The target, an Fe2OG dioxygenase domain-containing protein from Gammaproteobacteria: MPPTSPTPTNPHPRLPPDHTGNPMNTQIAQITQSLAANGCAYITPSDALYDEQDWELMNQVLANSTLPWEKILIGDADEENDLYVARFMTDRDRPTVVNHALSELIIPRVCNDNVMSLFRKLMGDDAFYVRRMQVNRMKAGSFIGRHLDTDSNPDYQYSIVLQLGTYFSGGQFVVYDRDGNLRNDIKPEPRSVIISDCSYPHEVQQVTAGERVSLVFFVSRHADRNRRVY

The starting design, a 90-residue minibinder: MEELMLKLLKRFDEFPKEEKIIALGASKMVVGSLAKLFGIDPSFAQEFGNTIDNALNAVKAGDKEKEKEYVEKVKKLLEEFVKRVAAKKQ

Backbone model:
Amino acid sequence: MPPTSPTPTNPHPRLPPDHTGNPMNTQIAQITQSLAANGCAYITPSDALYDEQDWELMNQVLANSTLPWEKILIGDADEENDLYVARFMTDRDRPTVVNHALSELIIPRVCNDNVMSLFRKLMGDDAFYVRRMQVNRMKAGSFIGRHLDTDSNPDYQYSIVLQLGTYFSGGQFVVYDRDGNLRNDIKPEPRSVIISDCSYPHEVQQVTAGERVSLVFFVSRHADRNRRVY
Amino acid sequence: MEELMLKLLKRFDEFPKEEKIIALGASKMVVGSLAKLFGIDPSFAQEFGNTIDNALNAVKAGDKEKEKEYVEKVKKLLEEFVKRVAAKKQ
């Protein structure tokens, strides 16, 4: 019988815990795999990107009827829509912060160090920019028609959807490949995050009850290039 | 968050009326939510909320003297709130 080597001890001294790094690295691999396979990734509710305080604040401030809501019937990619939008950053000619008082509160919390670190890892360098940010409010009957985000701005690489905690039914986030085949069908949970590859068509199916409220932002490798360089 | 709100409110006069109203409403929500989360005395959140309501009324009425008075009180209360939250995070 071959001699057994001594069992390697994995000493687990209880140093002050370093709670960083490990969940993020596993999360990056899972996100990357999902983006490659499905055109999007679904991050279930957790504290990895936003803690409970962040989510509660976003729910209180962003699901507020007093925001400057704008009704949208035709999207920037010419899709049929039925939703309300409150904007924090627009991107017609170049990224422009609007709604300044609230945006100065919201944008730094949405684009915190954890989120920015995630995108540095996903995009493979430090050069990326948040180009557009808005809250979408979808009442019963609301929908976002199938569209391709790169039809509105060819430089967008990812869109990010933060799901707020209002009750709703319907409202599936649905992703297709370029041939029209279904790639994913997500009912977003409160405090979840969808990362969507802007080169895949997608839609939000009709909300059948309640209100679906989400914060959406877009990232690109280009800070201020014209939206349409065609 | 509370520190960003204080920074925003120190620039209050730079905003048009509509954004002043939004900023005051947001600050009321921020303090209410965070006071509950960190276990800060509910009477503090109540005083803050009342002061915000007075500031909102002054802004809506165009009463610049009252607006200045209540916004200064809001800023002082928010400075104290920032300290209380920092103590709870220890």
């Amino acid at each position: 019988m071959p001699p057994t080597s001594p069992t390697p001890t994995n000493p687990h001294p209880r140093l002050p815990p370093d709670h960083t790094g490990n969940p993020m690295n596993t999360q990056i691999a899972q996100i990357t795999q999902s983006l490659a396979a499905n055109g999007c990734a679904y991050i279930t509710p957790s504290d990895a990107l936003y803690d409970e305080q962040d989510w509660e604040l976003m729910n209180q401030v962003l699901a507020n009827s007093t925001l400057p809501w704008e009704k949208i019937l035709i999207g920037d990619a010419d899709e049929e829509n039925d939703l309300y939008v409150a904007r924090f950053m627009t991107d017609r000619d170049r990224p422009t912060v609007v709604n300044h008082a609230l945006s100065e509160l919201i944008i730094p919390r949405v684009c915190n160090d954890n989120v920015m670190s995630l995108f540095r890892k996903l995009m493979g360098d430090d050069a990326f920019y948040v180009r557009r940010m808005q809250v979408n409010r979808m009442k019963a009957g609301s929908f976002i028609g199938r569209h391709l985000d790169t039809d509105s701005n060819p430089d967008y690489q990812y869109s990010i959807v933060l799901q707020l905690g209002t009750y709703f039914s319907g409202g599936q986030f649905v992703v297709y490949d370029r041939d029209g085949n279904l790639r994913n069908d997500i009912k977003p949970e409160p405090r979840s995050v969808i990362i969507s590859d802007c080169s895949y068509p997608h839609e939000v199916q009709q909300v059948t009850a309640g209100e679906r409220v989400s914060l959406v932002f877009f990232v690109s490798r280009h800070a201020d290039r014209n939206r349409r360089v065609y | 968050m509370e520190e960003l709100m204080l920074k925003l409110l120190k620039r209050f006069d730079e905003f048009p009326k509509e954004e002043k109203i939004i900023a005051l409403g947001a600050s009321k929500m921020v303090v209410g939510s965070l006071a509950k989360l960190f276990g800060i005395d509910p009477s503090f959140a109540q005083e803050f909320g009342n002061t915000i309501d007075n500031a909102l009324n002054a802004v809506k009425a165009g009463d610049k003297e009252k607006e200045k008075e209540y916004v200064e009180k809001v800023k002082k209360l928010l400075e104290e709130f920032v300290k209380r939250v920092a103590a709870k995070k220890q």

The site lies mainly on two helical stretches of the target, Glu52 to Val61 and His100 to Arg109, with nearby loops. It mixes nonpolar side chains, such as Leu57 and Leu105, with polar and charged ones. Every structure and binding outcome here is a prediction, with no measurement behind it. Each step makes one or more substitutions in the binder and compares that variant with the template, the best design so far.

Q: If we change Met1 to Phe and Glu19 to Leu, does the binder hold the target any differently?

A: Yes, its predicted hold is far weaker. Met1 rests against target Leu57, Leu105 and Arg109, while Glu19 hydrogen-bonds to the backbone of target His100 and Ala101. A leucine side chain cannot make those bonds, but the variant has no reliably modelled position, and either substitution could be responsible.

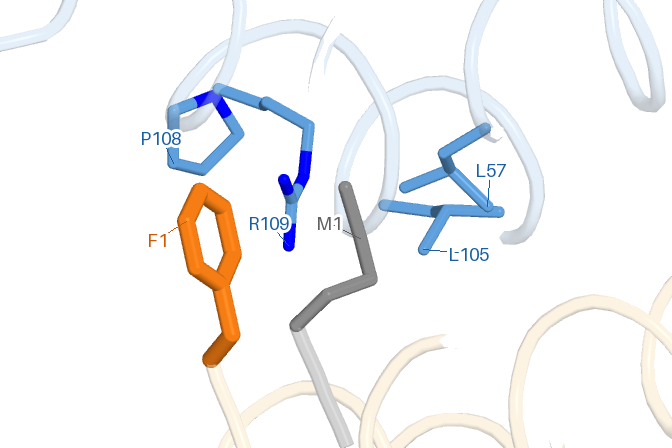
Met1 to Phe, with the old side chain gray, the new one orange, and target Leu57, Leu105, Pro108 and Arg109 blue. Each close-up shows one of several predicted models, with close polar atoms joined by dashes; the text counts only contacts that most of the models share.

Q: Is Ala23 to Leu, together with Met29 to Asn, harmful or helpful?

A: Very helpful, by prediction, and this becomes the template. Ala23 hardly reaches target Ala101, whereas the longer leucine settles against it. Asn29 keeps methionine's contact with target Gln60 and adds hydrogen bonds to its backbone and to target Ser65. Binder Leu8 and Ile22 also pick up target Leu105 and Pro68, respectively. We cannot divide the credit between the substitutions.

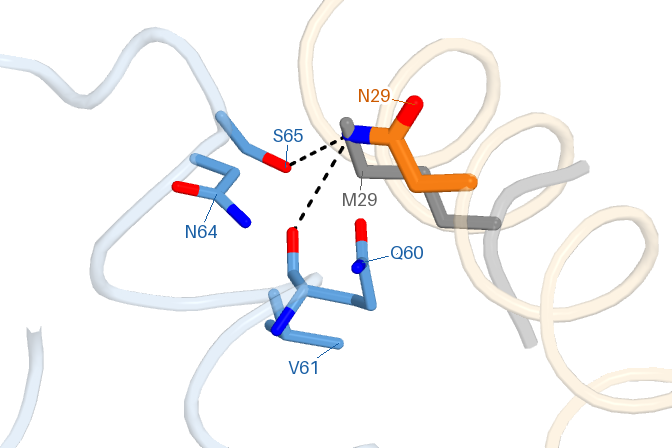
Met29 to Asn, beside target Gln60, Val61, Asn64 and Ser65.

Q: Rank Leu8 to Phe plus Phe15 to Ser against the template: which binds more strongly?

A: The template, by a wide computed margin. Leu8 lies against target Glu104 and Leu105, and Phe15 covers target His100 and Ala101. The variant cannot be placed with confidence, so we can only suppose that a ring crowds position 8, that serine leaves a gap at 15, or both.

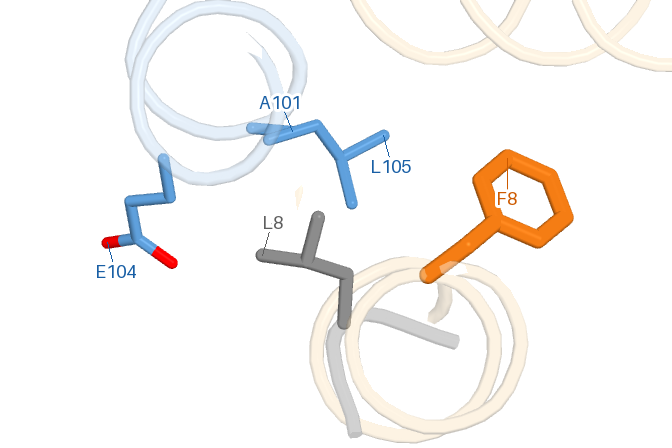
Leu8 to Phe, with target Ala101, Glu104 and Leu105.

Q: If we swap Arg11 to Glu, does the binder's hold change?

A: Yes, it is predicted to loosen greatly. Arg11 forms a salt bridge with target Glu104, and glutamate puts a negative charge beside that same acid. Attraction turned to repulsion is the likely cause. Binder Phe15 also loses target His100, and binder Leu34 loses target Gln53.

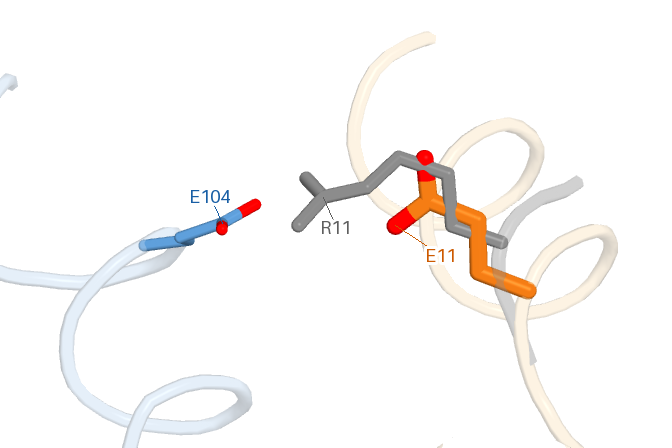
Arg11 to Glu, next to target Glu104.

Q: Is Ile22 to Glu, with Ser33 to Met, harmful or helpful?

A: Harmful, the prediction says. Glu22 keeps isoleucine's contacts with target Pro68 and Leu102 and adds a hydrogen bond to target Asn99. Met33 trades serine's hydrogen bond to target Glu56 for wider packing over Glu56, Leu57 and Gln60. Among other shifts, binder Asn29 loses its bond to target Ser65. A charge against nonpolar neighbours may cost more than the new contacts repay, though neither substitution is tested alone.

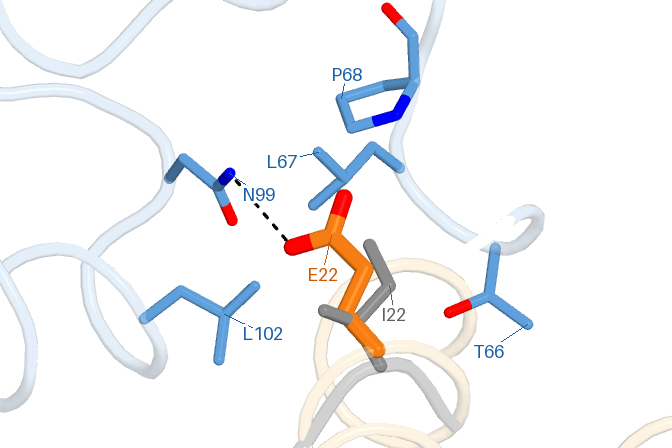
Ile22 to Glu, among target Thr66, Leu67, Pro68, Asn99 and Leu102.

Q: Set Leu8 to Lys plus Arg11 to Lys against the template: which binds more strongly?

A: The template is predicted to be far stronger. Lys8 retains leucine's contacts and forms a salt bridge with target Glu104, but Lys11 gives up arginine's bridge and finds no lasting partner. Binder Phe15 and Leu23 also lose target His100 and Ala101, respectively. Simply having a positive charge near that acid seems insufficient.

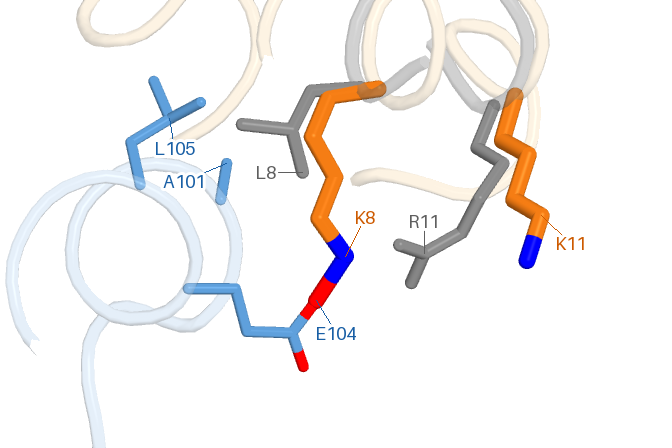
Leu8 to Lys and Arg11 to Lys, with target Ala101, Glu104 and Leu105.

Q: With Met1 to Val and Leu4 to Tyr, does the binder hold on any differently?

A: Yes, much less well, as modelled. Val1 still meets target Leu57 and Arg109 but misses Leu105. Tyr4 keeps leucine's contact with target Leu105, adds Glu104 and Pro108, and hydrogen-bonds to the Glu104 backbone. Perhaps the shorter reach at position 1 outweighs these additions, or perhaps the ring fits awkwardly.

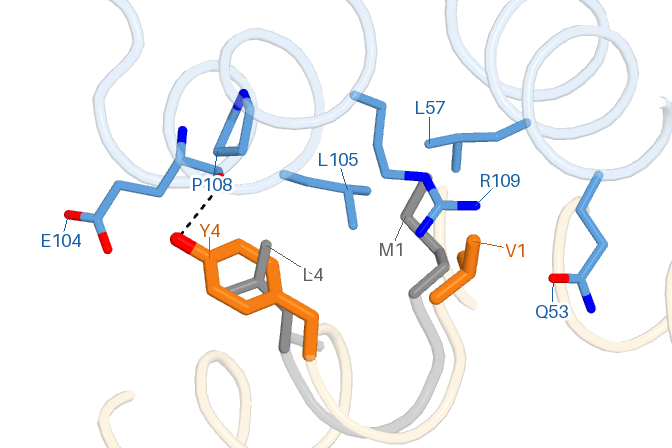
Met1 to Val and Leu4 to Tyr, with target Gln53, Leu57, Glu104, Leu105, Pro108 and Arg109.

Q: Is Phe38 to Tyr harmful or helpful?

A: Neither, apparently: predicted binding is about the same, and the template stays. Phe38 only grazes target Gln53, and tyrosine adds a hydrogen bond to it. Such a bond may gain little because both partners could otherwise bond to water.

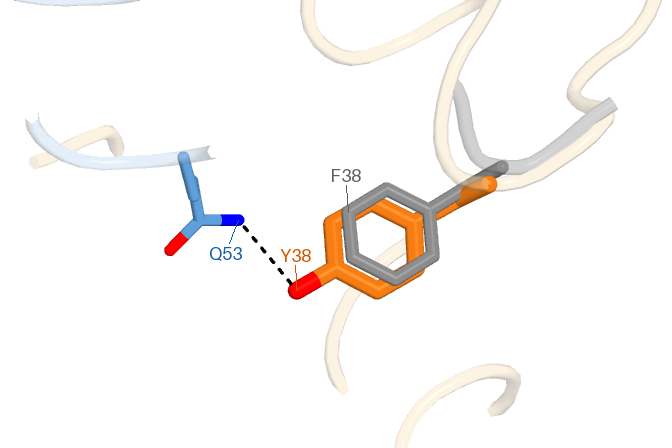
Phe38 to Tyr, beside target Gln53.

Q: Rank Leu8 to Tyr against the template: which is the stronger binder?

A: The template, by a large predicted margin. Leucine fits against target Glu104 and Leu105, while the tyrosine variant finds no dependable arrangement on the target. This time position 8 changes alone, which suggests that there is too little room for an aromatic ring.

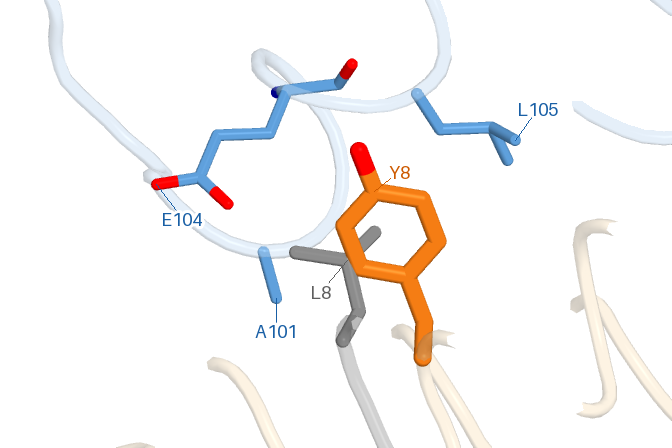
Leu8 to Tyr, with target Ala101, Glu104 and Leu105.

Q: If we change Met1 to Trp, is the hold any different?

A: Yes, it is predicted to hold better, and Trp1 joins the template. It keeps methionine's contacts with target Leu57, Leu105 and Arg109, extends to Gln53, Met58 and Ile106, and hydrogen-bonds to Asp54. A broad ring system with a hydrogen-bond donor plausibly suits this nonpolar patch with an acid beside it. The gain comes even though binder Val30 and Ser33 lose contacts.

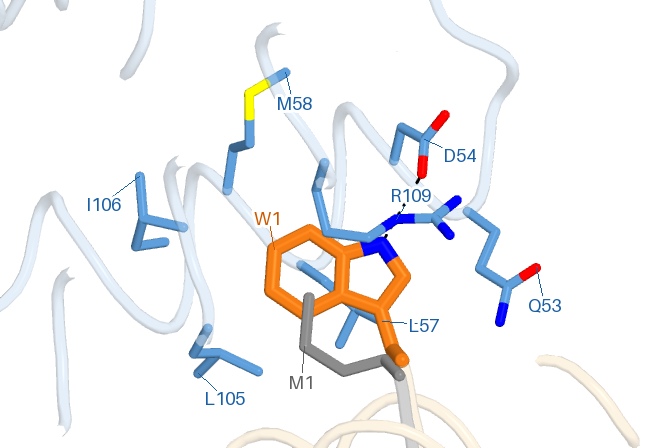
Met1 to Trp, among target Gln53, Asp54, Leu57, Met58, Leu105, Ile106 and Arg109.

Q: Is Trp1 to Met, combined with Asn29 to Ala, harmful or helpful?

A: Very harmful, as computed. Met1 falls back to target Leu57, Leu105 and Arg109, without the bond to Asp54. Ala29 still touches target Gln60 but loses the backbone hydrogen bond. Undoing the tryptophan presumably explains part of the drop, and alanine may add to it.

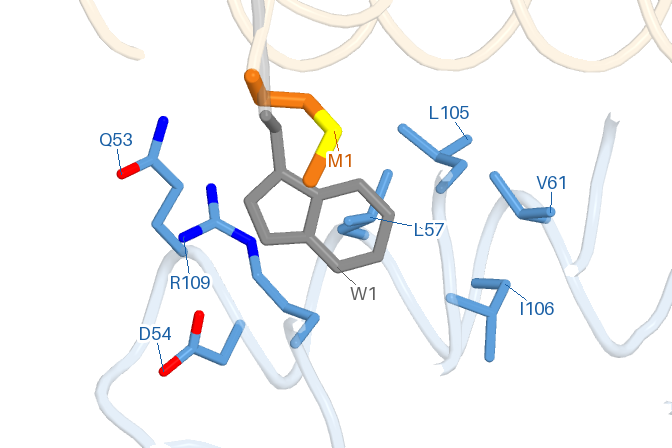
Trp1 to Met, with target Gln53, Asp54, Leu57, Leu105, Ile106 and Arg109.

Q: Compare Leu4 to Phe plus Leu37 to Val with the template: which binds more strongly?

A: The template, according to the prediction. Phe4 meets target Pro108 and Arg109 just as leucine does, while the shorter Val37 no longer reaches target Gln53. Binder Trp1 also loses that glutamine. The ring brings no new partner and the valine gives one up, but either could carry the cost.

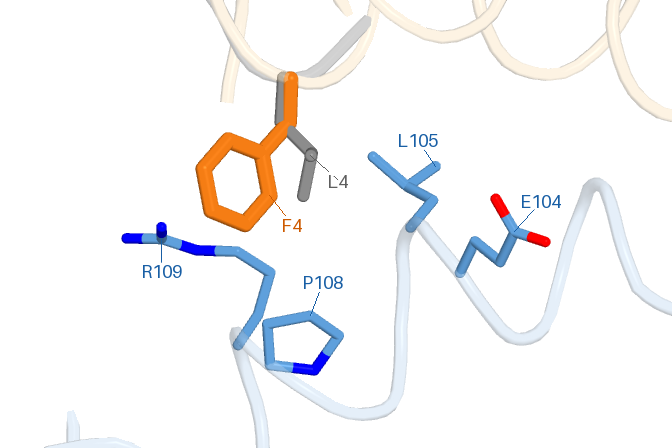
Leu4 to Phe, with target Glu104, Leu105, Pro108 and Arg109.

Q: If we swap Leu4 to Ser and Leu34 to Gly, does the hold change?

A: Not really; it is computed to be about the same, so we keep the template. Ser4 replaces packing against target Pro108 and Arg109 with a hydrogen bond to Arg109. Gly34 gives up target Gln53 and Leu57, while binder Phe38 gains contact with Gln53. Either the new contacts compensate, or these leucines contribute little.

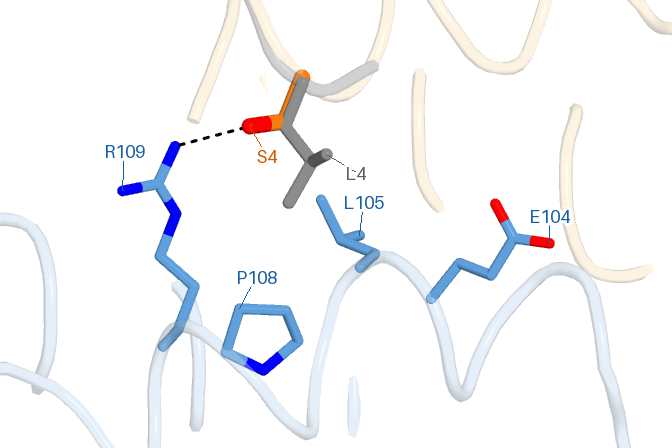
Leu4 to Ser, with target Glu104, Leu105, Pro108 and Arg109.

Q: Is Glu19 to Ile, along with Asn29 to Asp, harmful or helpful?

A: Severely harmful, by prediction, and no trustworthy complex emerges. Glu19 hydrogen-bonds to the backbone of target His100 and Ala101, at the start of a helix, where free amide groups typically welcome an acid. Isoleucine cannot do this. Asp29, meanwhile, lacks the donor group that asparagine may use at target Gln60. Both variants without Glu19 fare badly, although each carries another substitution.

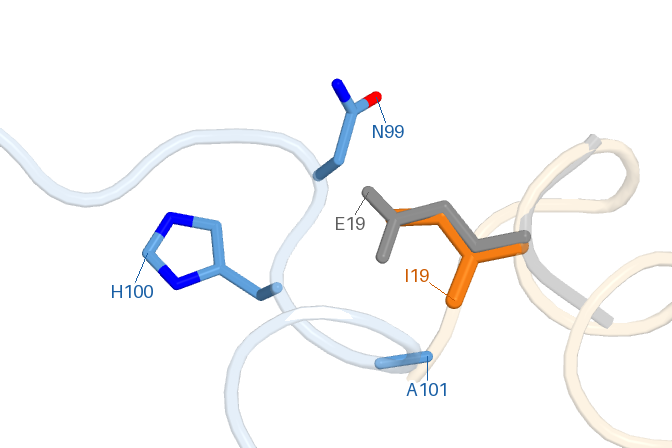
Glu19 to Ile, with the variant laid onto the template's pose, beside target Asn99, His100 and Ala101.

Q: Rank Leu23 to Met plus Leu34 to Ile against the template: which binds more strongly?

A: The template is expected to. Met23 keeps the contact with target Ala101, and Ile34 keeps target Leu57 but loses Gln53. Since the Gly34 variant loses both without an evident penalty, the contacts alone do not explain this result.

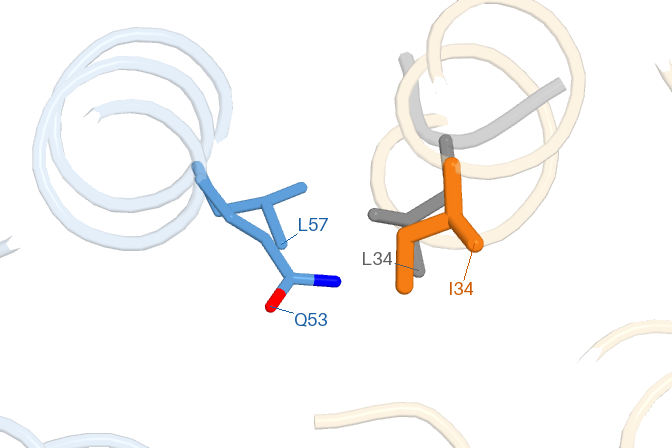
Leu34 to Ile, beside target Gln53 and Leu57.

Q: With Asn29 to Met and Phe38 to Leu, does the binder hold on any differently?

A: Yes, its predicted hold improves, and both substitutions enter the template. Met29 lies against target Gln60 without asparagine's hydrogen bond, and Leu38, like phenylalanine, only brushes target Gln53. Binder Leu37 gains target Glu56, while Trp1 loses target Gln53. These contacts give no clear reason for the gain. They do suggest that Asn29 is dispensable, and that Leu23 may matter more in their earlier pairing.

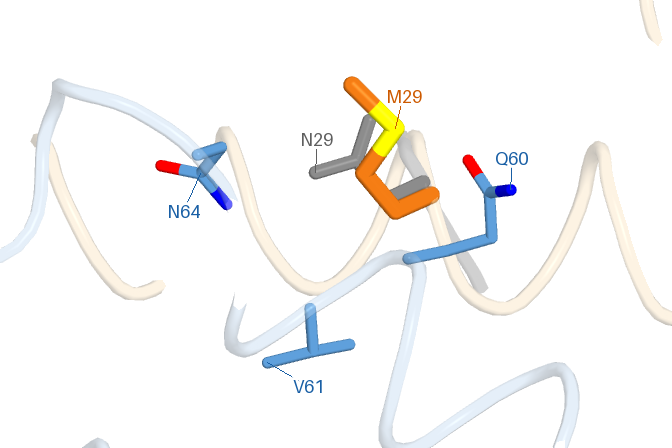
Asn29 to Met, beside target Gln60, Val61 and Asn64.

Q: Is Trp1 to Glu harmful or helpful?

A: Very harmful, as modelled. Glu1 makes a salt bridge with target Arg109 but abandons the packing on Leu57, Met58, Leu105 and Ile106 and the bond to Asp54. Binder Leu4, Phe15 and Leu34 lose contacts too. A charge pair seems a poor exchange for covering so much nonpolar surface.

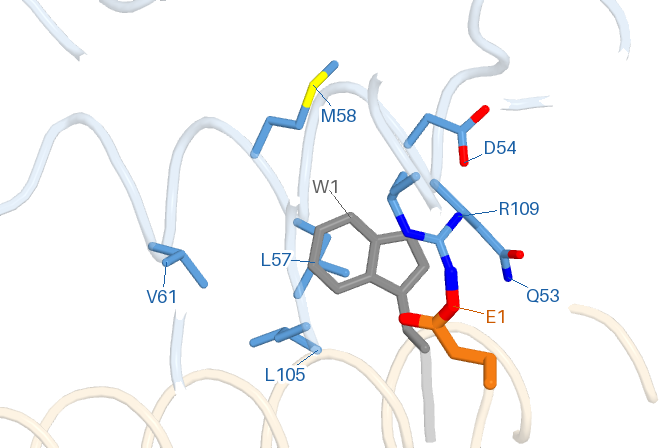
Trp1 to Glu, among target Gln53, Asp54, Leu57, Met58, Leu105 and Arg109.

The best design overall differs from the start by Met1 to Trp, Ala23 to Leu and Phe38 to Leu. It is predicted to bind far better than the start, with a confidently modelled interface.

Its sequence: WEELMLKLLKRFDEFPKEEKIILLGASKMVVGSLAKLLGIDPSFAQEFGNTIDNALNAVKAGDKEKEKEYVEKVKKLLEEFVKRVAAKKQ

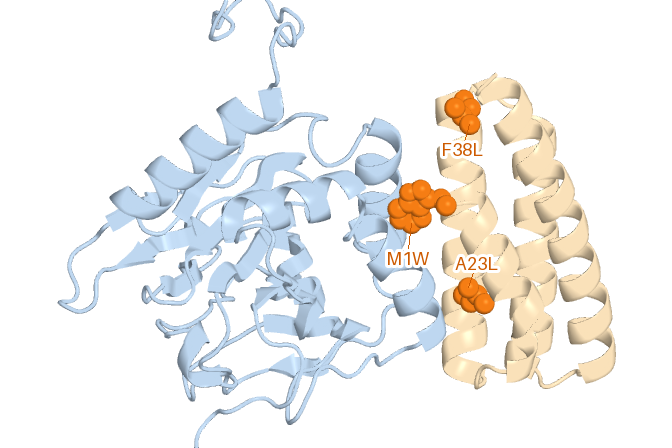
The whole final complex, with the target pale blue, the binder pale orange and the side chains that differ from the start as orange spheres.

So what does this target want from a binder? Single substitutions give the clearest answers. The predictions favor tryptophan at binder position 1, covering the patch around target Leu57 and Leu105 and bonding to Asp54. They also favor leucine at 8, against target Glu104 and Leu105, and arginine at 11, paired with Glu104.

Paired substitutions give less certain support to glutamate at 19 for the backbone of target His100 and Ala101, and to the binder's nonpolar Phe15, Ile22 and Leu23 around target Pro68 and His100 to Leu102. Binder Met29, Leu37 and Leu38 belong to the favored combination, with their separate contributions unresolved. Positions 4 and 34 tolerate serine and glycine together.

The predictions argue against an aromatic ring at 8, an acid at 1 or 11 and, more tentatively, an acid at 22 or a nonpolar side chain at 19. They also warn us against keeping a substitution merely because it adds a hydrogen bond or salt bridge, without asking what it gives up.